# Fitting a helical minibinder to THEP1

The surface in question on THEP1, a nucleoside-triphosphatase from Thermococcaceae, spans a group of helices, a short stretch of strand and the loops beside them. It mixes aromatic rings and prolines with exposed backbone and positively charged side chains. A 94-residue minibinder covers it with its first and third helices.

Target sequence: MALRIFVTGPAGVGKTTLVERVAREVDRWGYIVGGVITREVRRGGRRIGFKITALDTGEEGTLASLRGTSHLPGVPFGKYVVHVDEIERVAVPAIRRAIVEADLIVIDEIGPMEYTSNEFIRAVGEVLKSEKPLLAVVHRKFIDRFRPLGEVHTLSFENRNAEFGIILDRVMKELKGIRG

Starting binder: EEEEEEEEEELEELKEELREFINRLNRFEEARLRKGNRSEDDKEKLEELRKSMERLKAILEELSFESENAIIVAFRLGAYEYNLEELIEEVEEE

A model of the two together, with the target as the first chain:
């Protein structure tokens, strides 16, 4: 079975930082990393939305914006508008390309905003049916559905550096083809 | 054989009810933003939405799901349940 690592934990604990560090190290060793990363967009210290970045191409899209701050179409989601067309333009193709082209697929985040898109849900399912190693950040709302499918790593402020080392070691062993 | 067909019909009905729920939630969120803070009216409307979500969850729990469509519906329901939970917390903090 292909490696499946699911990272979860409180907001702001460093989940995105961890998966970015792993992706950089994997790339430095000459492996191809694909998929998508999500980052906050801030203006004057205030969070105004979220952007998604395709790891293979660097293409960016707007996952969500505060209501009234963007002309892009989308669906209401709390104080944000989620831009489903942007998810499907940037994130879904990045994930699908990664199934074909990448050595490691990174998905940050499998969460409620992303899951307003049926195509995003389908793309994650396609990854799970593939033989490609997956490193994903999974929102607490969904973690129980993913727990039986792989290894769950719950980050805290105290353990996040140790968890980076453990996760990186696991990923590198898989990519090098070392099996016990 | 009749159980499979009955479950597919229930799944299609659940999909339609979820779509209707999403539309109601979206209309609530849009109206709330236009009107500003109206916490008493909002609490009643949110309670009706919460009851609707509980009914949808109950239907989902009765279905045995392994199809792609069923998995998609389950995840979509979870996403909007999360949205509703966050909105309820916001209104109660007002």
């Amino acid at each position: 079975m292909a490696l499946r690592i699911f990272v979860t934990g409180p907001a702001g604990v460093g989940k995105t930082t961890l998966v970015e560090r792993v992706a950089r190290e994997v790339d430095r060793w000459g492996y191809i990393v694909g998929g998508v990363i999500t980052r906050e967009v801030r203006r004057g210290g205030r969070r105004i939305g979220f952007k998604i970045t395709a790891l293979d191409t660097g293409e960016e899209g707007t996952l969500a914006s505060l209501r009234g701050t963007s002309h892009l179409p989308g669906v209401p989601f709390g104080k944000y508008v989620v831009h489903v067309d942007e998810i499907e333009r940037v994130a879904v193709p990045a994930i699908r390309r990664a199934i074909v082209e990448a050595d490691l697929i990174v998905i940050d985040e499998i969460g409620p905003m992303e899951y307003t898109s049926n195509e995003f849900i389908r793309a994650v399912g396609e990854v799970l049916k593939s033989e490609k190693p997956l490193l994903a950040v999974v929102h607490r709302k969904f973690i129980d559905r993913f727990r039986p499918l792989g290894e769950v790593h719950t980050l805290s402020f105290e353990n996040r550096n140790a968890e980076f080392g453990i996760i990186l070691d696991r990923v590198m062993k898989e990519l090098k083809g070392i099996r016990g | 054989e009749e159980e499979e067909e009955e479950e597919e019909e229930e799944l299609e009905e659940l999909k339609e009810e979820l779509r209707e729920f999403i539309n109601r939630l979206n209309r609530f969120e849009e109206a709330r933003l236009r009107k500003g803070n109206r916490s008493e009216d909002d609490k009643e409307k949110l309670e009706e939405l919460r009851k609707s979500m509980e009914r949808l969850k109950a239907i989902l729990e009765e279905l045995s799901f392994e199809s792609e469509n069923a998995i998609i519906v389950a995840f979509r329901l979870g996403a909007y349940e999360y949205n509703l939970e966050e909105l309820i917390e916001e209104v109660e903090e007002e």

At the outset, binder helix 1 lies by the target's Arg67, Pro76 and Gly78, while helix 3 runs past target residues including Phe77, Pro112, Tyr115, Ile121 and Lys141. Each step mutates the reference, meaning the best binder so far, and is judged against it. All structures and binding effects here are inferred by computation rather than observed.

1. N26Y/L33D/I72L/Y82L alters both contact helices. The binder's Asn26 and Leu33 touch target Pro76 and Arg67, respectively; its Ile72 meets Asn118, Ile121 and Arg122, and its Tyr82 sits among Phe77, Pro112, His139 and Lys141. In silico, affinity declines sharply relative to the reference. No reliable bound structure emerges. Losing the well-surrounded tyrosine ring may matter, but the four effects cannot be separated.

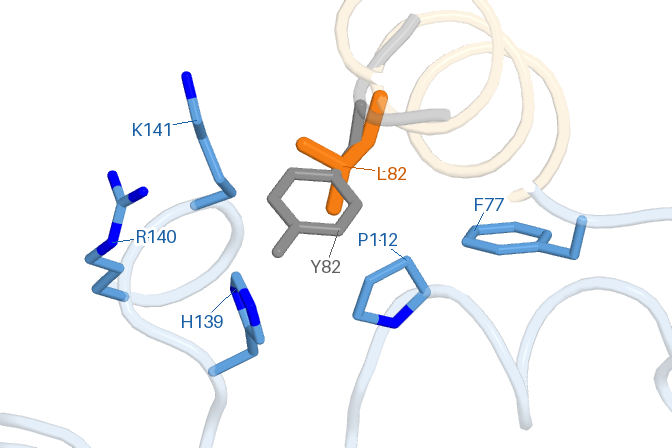
Y82L beside target Phe77, Pro112, His139 and Lys141, with the old side chain gray, the new one orange and target residues blue. Only one of the repeated predictions is pictured each time, with dashes for its possible hydrogen bonds; the description keeps to bonds found in a majority of the models.

2. G78W/E81Q changes two helix 3 residues: the binder's Gly78, which grazes target Lys141 and Phe142, and its Glu81, which forms a salt bridge with that lysine. The pair is predicted to strongly disfavor binding. The binder's placement becomes uncertain, perhaps because tryptophan's rigid double ring is hard to accommodate here.

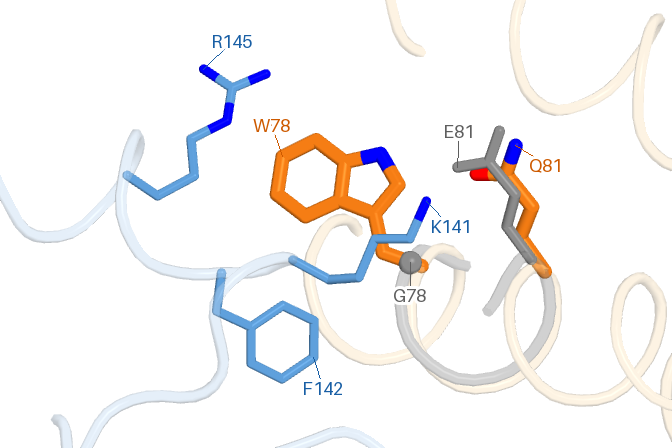
G78W/E81Q near target Lys141, Phe142 and Arg145.

3. E81P/E85D replaces both helix 3 glutamates that pair with target Lys141. Checked in silico, it looks like a major downgrade, with no dependable model of the complex. Proline lacks the backbone hydrogen that a helix relies on, so distortion of helix 3 is a plausible cause.

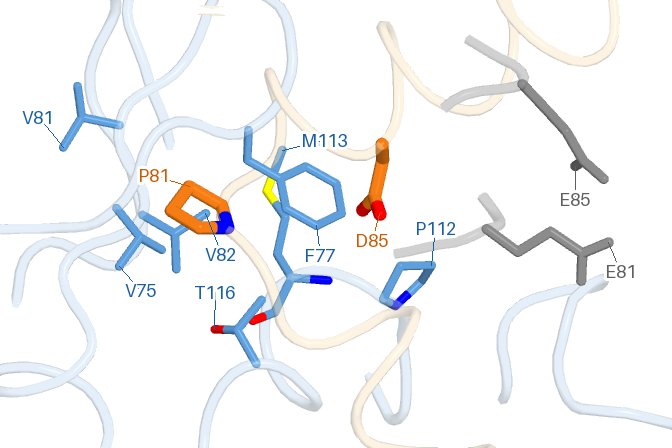
E81P/E85D laid onto the reference pose, with target residues including Phe77, Pro112 and Thr116.

4. E29D/L33A/R76L/G78R shortens the binder's Glu29 and Leu33, both in contact with target Arg67. It also replaces binder Arg76, which hydrogen-bonds to target Asn118, and enlarges binder Gly78. When these mutations enter the reference, predicted binding falls steeply. The new contacts are unresolved, though an arginine at position 78 could be repelled by target Lys141 and Arg145.

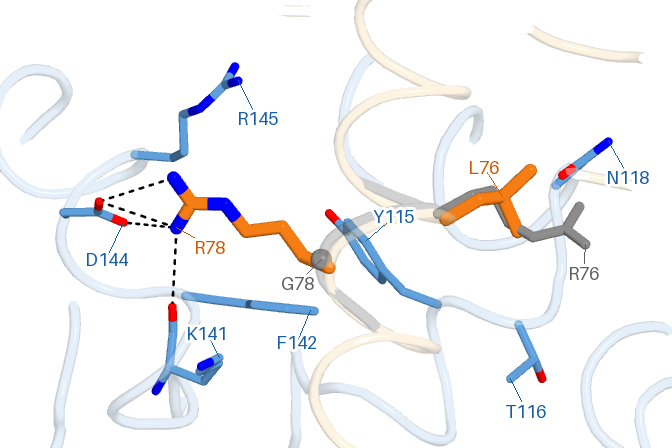
R76L/G78R with target Thr116, Asn118, Lys141 and Arg145.

5. E29K/L33I/L60W/Y80R changes the same two partners of target Arg67, along with binder Leu60, a helix 2 residue without steady target contact, and binder Tyr80, which rests on target Phe77 and Thr116. In the modelled complex, this is a strongly affinity-reducing change. No clear pose results. One suspect is the charge reversal at position 29, which could turn a salt bridge into repulsion.

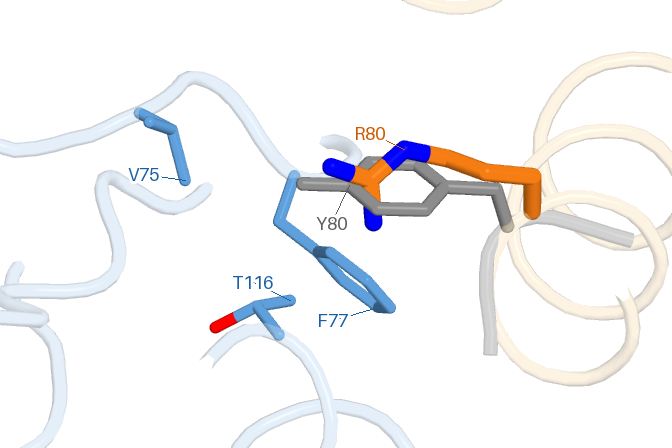
Y80R laid onto the reference pose, near target Val75, Phe77 and Thr116.

6. E30G/F75I/A79W/N83W mostly concerns helix 3. There, Phe75 nestles among target Tyr115, Ile121, Phe142, Arg145 and Phe146, Ala79 meets target Pro112 and Tyr115, and Asn83 contacts target Phe77 and Gly78. Binder Glu30 only brushes target Pro76. Computed affinity drops far below the reference, and the binder cannot be placed reliably. Two tryptophans in place of small contact residues may hold the helix off the surface.

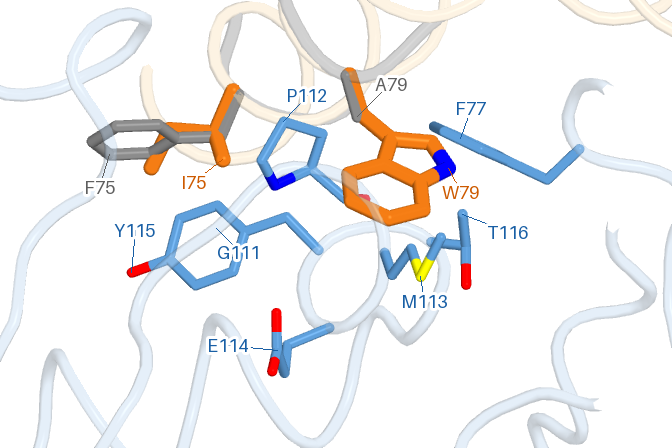
F75I/A79W laid onto the reference pose, with target Phe77, Pro112 and Tyr115.

7. N26H/E29Y/F75D/G78A swaps the helix 1 residues touching target Pro76 and bridging to Arg67, replaces the binder's Phe75 ring, and adds a methyl group near target Phe142. The combination is expected to heavily disfavor binding. With no trustworthy structure, the cause is open, but putting aspartate's charge into a largely hydrophobic patch could be costly.

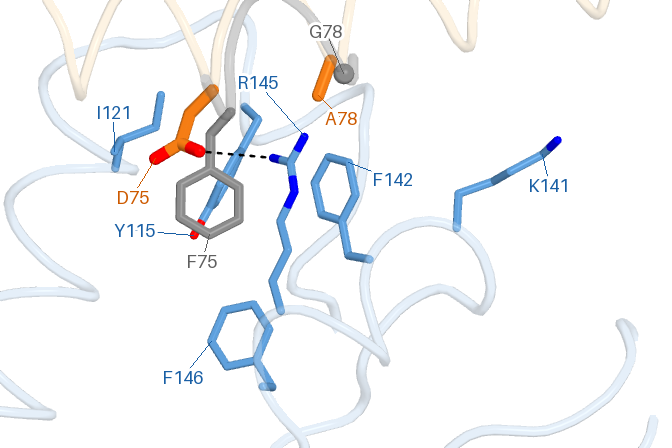
F75D/G78A among target Tyr115, Ile121, Phe142 and Phe146.

8. E29F/I72Y introduces two aromatic rings. Binder Glu29 pairs with target Arg67 and hydrogen-bonds to the backbone of target Gly78, while binder Ile72 lies against Asn118, Ile121 and Arg122. In silico, this looks like a large downgrade, so the starting design remains the reference. The new Phe29 touches target Arg67, Pro76 and Val81, and Tyr72 meets target Ile121 and Gly125. Binder Arg32 also ends up close to the like-charged Arg67. The new packing apparently does not repay the lost polar interactions.

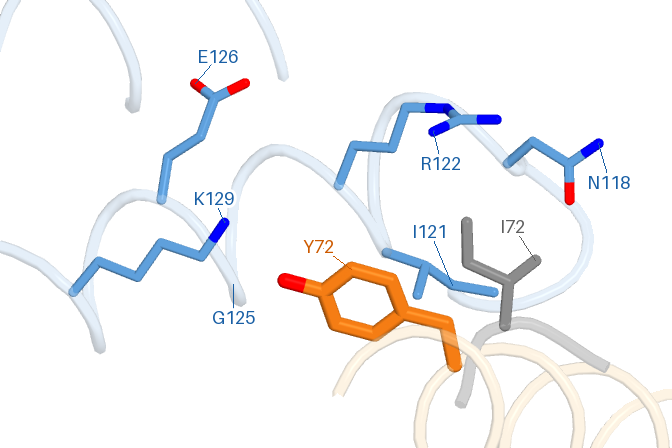
I72Y with target Asn118, Ile121, Arg122 and Gly125.

9. E29Q/L33Y neutralizes the binder glutamate paired with target Arg67 and replaces the leucine lying against that arginine. With these mutations, predicted binding improves, and the variant becomes the reference. Gln29 hydrogen-bonds to the backbone of target Pro76 and Gly78, and Tyr33 rests on Arg67, although binder Glu85 loses its bridge to target Lys141. Glutamine can both donate and accept hydrogen bonds, and aromatic rings often suit arginine, so either mutation could be responsible.

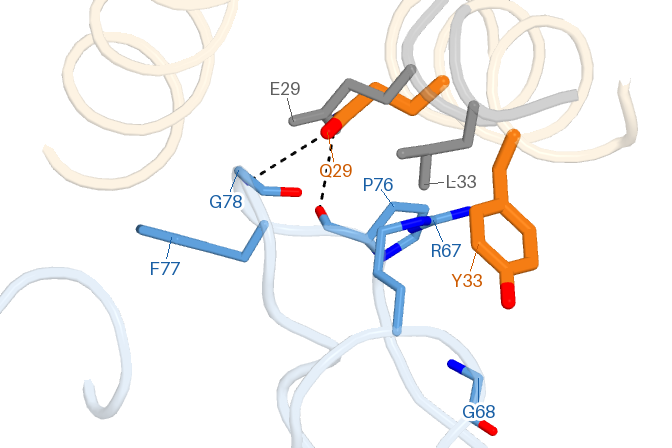
E29Q/L33Y beside target Arg67, Pro76 and Gly78.

10. E30M/E90M replaces one binder glutamate that touches target Pro76 and another that skims target Gly78. The change is computed to be roughly affinity-neutral and is not kept. Met30 still meets Pro76, and Met90 reaches target Gly78 and Lys79. These contacts may be too peripheral to add much.

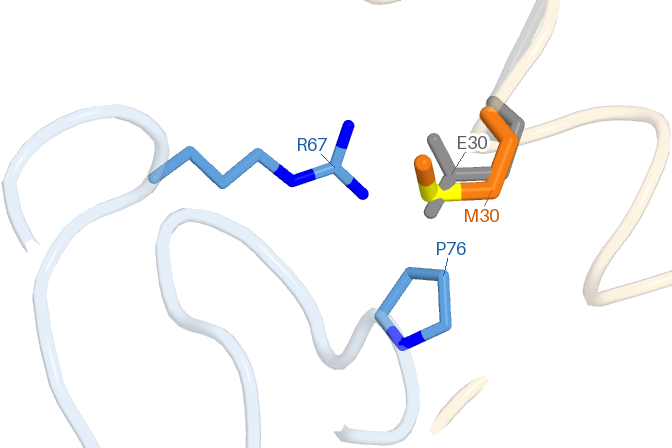
E30M next to target Arg67 and Pro76.

11. I71E/I72T/G78S/N83L stays within helix 3. Ile71 has no steady partner, Ile72 touches target Ile121, Gly78 grazes target Lys141 and Phe142, and Asn83 hydrogen-bonds to the backbone on either side of target Phe77. In silico, affinity is on par with the reference, which stands. Thr72 meets target Asn118 and Ile121, Ser78 reaches Phe142, and Leu83 holds Phe77 without the hydrogen bonds. Small gains and losses may cancel.

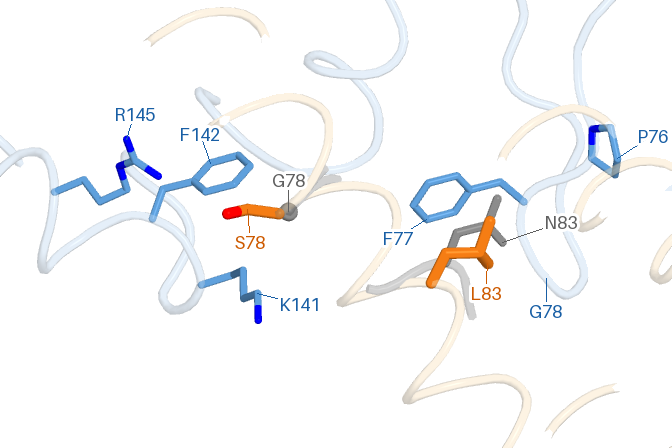
N83L/G78S with target Pro76, Phe77, Lys141 and Phe142.

12. R76F/A79F/N83F/E85L puts phenylalanines at the helix 3 positions facing target Asn118, Pro112 and Phe77, and a leucine where glutamate skims target Lys141. The set is predicted to strongly disfavor binding, and it yields no convincing pose. Crowding is a reasonable guess, especially in the space that alanine occupied.

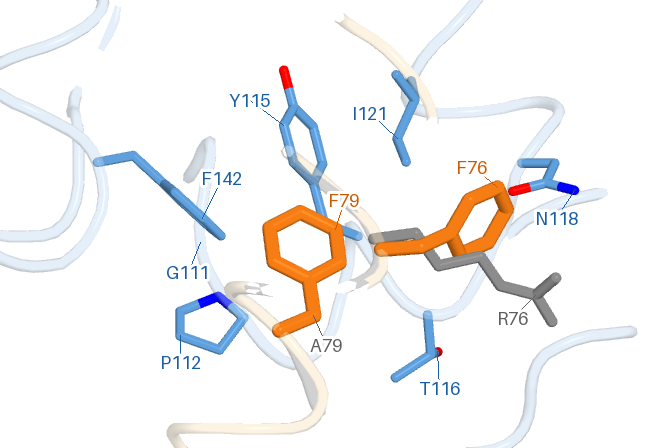
A79F/R76F laid onto the reference pose, near target Pro112, Tyr115 and Asn118.

13. E2N/E30F/R76Q/N83L changes the binder's noncontacting Glu2 along with its Glu30, Arg76 and Asn83, which touch target Pro76, Asn118 and Phe77, respectively. Checked in silico, it looks like a wash and is set aside. Phe30 finds no steady partner, Gln76 keeps the hydrogen bond to Asn118, and Leu83 stays on Phe77. A neutral amide seems able to cover part of the arginine's role.

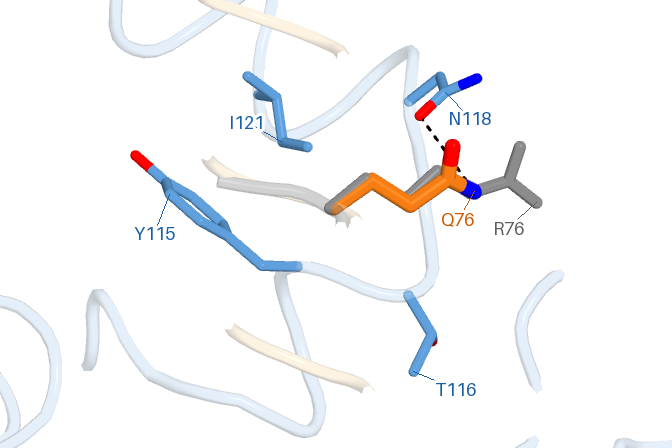
R76Q with target Tyr115, Thr116, Asn118 and Ile121.

14. N26H/E68D/Y80F/E81M alters binder residues resting on target Pro76 and Thr116, plus two glutamates bridged to target Lys129 and Lys141. Once they are introduced, modelled binding declines sharply. His26, Asp68 and Phe80 keep their partners, but Met81 hardly reaches Lys141, which pairs with binder Glu85 instead. Binder Gln29 also loses its hydrogen bonds to the target backbone. That loss may contribute, though which mutation causes it is unclear.

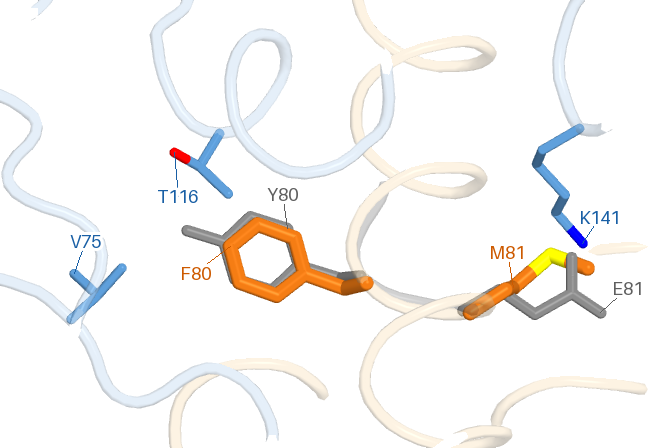
Y80F/E81M near target Val75, Thr116 and Lys141.

15. F75G/E81D removes the binder ring lodged among target Tyr115, Ile121, Phe142, Arg145 and Phe146, and shortens the acid paired with Lys141. This is predicted to be an affinity-enhancing change, and it becomes the reference. Gly75 and Asp81 make only glancing contact, so local packing does not explain the gain. Elsewhere, binder Glu68 switches its salt bridge from target Lys129 to Arg122, and binder Arg76 regains target Thr116, suggesting that helix 3 settles differently.

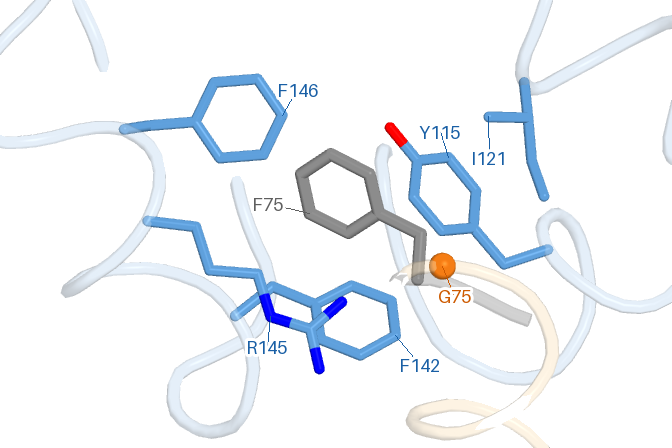
F75G among target Tyr115, Ile121, Phe142, Arg145 and Phe146.

16. Q29D/A79I replaces the binder glutamine that hydrogen-bonds to the backbone of target Pro76 and Gly78, and the alanine against target Pro112 and Tyr115. Computed affinity falls far below the reference, with no reliable bound arrangement. Aspartate lacks glutamine's reach and side-chain hydrogen-bond donor, while branched isoleucine may be too large. Either could account for the result.

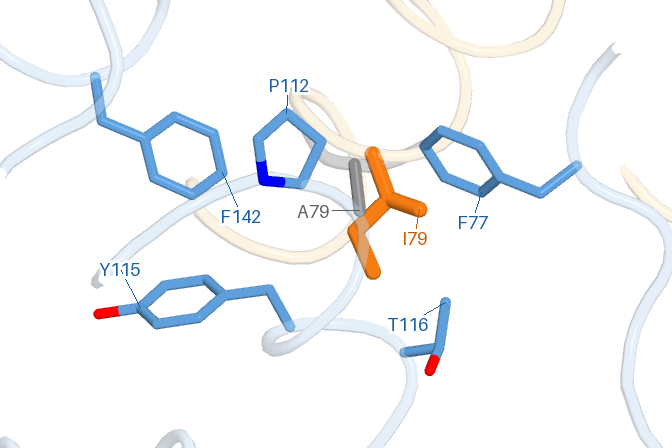
A79I beside target Phe77, Pro112, Tyr115 and Thr116.

17. E1S/N69D/G78M/N83L changes two binder residues with no steady contact, the glycine skimming target Phe142 and Arg145, and the asparagine bonded to the backbone around target Phe77. The set is predicted to favor binding and becomes the reference. Met78 now lies against Phe142 and Arg145, Leu83 keeps Phe77, and binder Gln29 trades a hydrogen bond with target Arg67 for one to Phe77's backbone. Since N83L also appears in two neutral steps, flexible methionine filling a gap is an attractive explanation, but no variant isolates it.

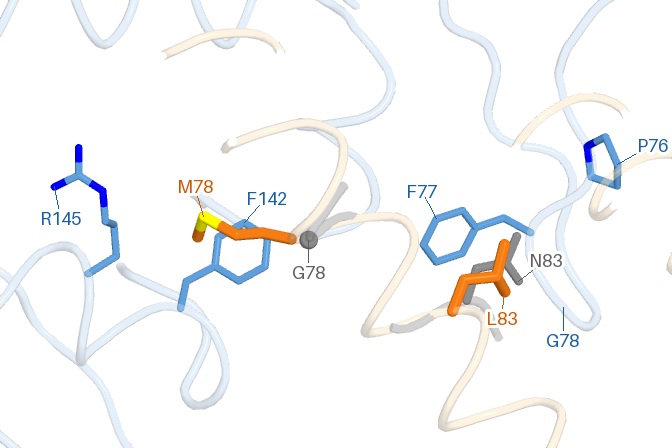
N83L/G78M with target Phe77, Phe142 and Arg145.

18. R34E/I72V reverses a helix 1 charge that has no steady target partner and trims the isoleucine touching target Asn118, Ile121 and Arg122. Predicted binding holds steady, and the reference is unchanged. Val72 keeps the same neighbors, suggesting that the extra carbon is dispensable. Binder Tyr33 gains contact with target Gly78, while binder Glu30 loses a salt bridge to target Arg67.

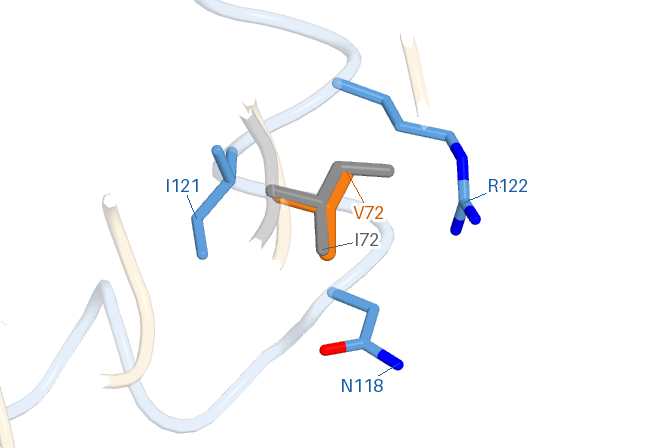
I72V against target Asn118, Ile121 and Arg122.

The best design overall comes from step 17 and carries E1S/E29Q/L33Y/N69D/F75G/G78M/E81D/N83L, accumulated in steps 9, 15 and 17. Its predicted binding is far better than the starting design's, and its interface is modelled with confidence.

Final binder: SEEEEEEEEELEELKEELREFINRLNRFQEARYRKGNRSEDDKEKLEELRKSMERLKAILEELSFESEDAIIVAGRLMAYDYLLEELIEEVEEE

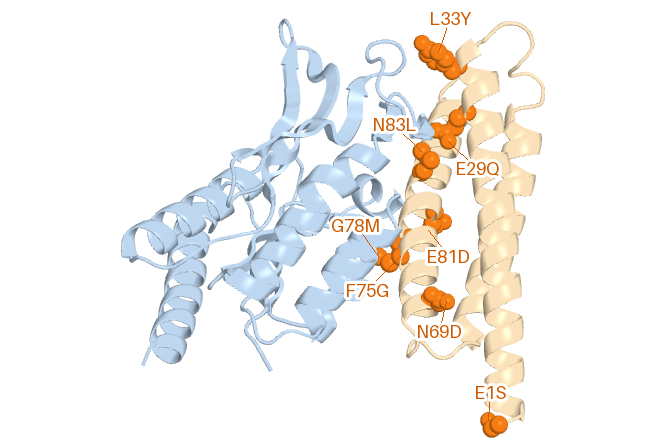
The final complex, with the target pale blue, the binder pale orange and side chains that differ from the start as orange spheres.

So what does this surface want? On binder helix 1, the predictions favor glutamine at position 29, hydrogen-bonding to the target backbone from Pro76 to Gly78. Around it, Asn26 rests on target Pro76, while an acid at 30 and a tyrosine at 33 engage target Arg67.

On helix 3, they favor an acid at 68 for target Arg122, a modest branched side chain at 72 for target Ile121, and a hydrogen-bonding arginine or glutamine at 76 for target Asn118. The preferred design combines very small residues at 75 and 79 with a flexible methionine at 78, against target Phe142 and Arg145. Binder Tyr80 covers target Thr116, Tyr82 sits among target Phe77, Pro112, His139 and Lys141, and Leu83 adds hydrophobic contact with Phe77.

The predictions argue against bulk at binder position 79, against aromatic residues, lysine or aspartate at 29, against tryptophan or arginine at 78, and against proline within helix 3. Each of these was tried alongside other mutations, so the warnings are inferences from combined changes.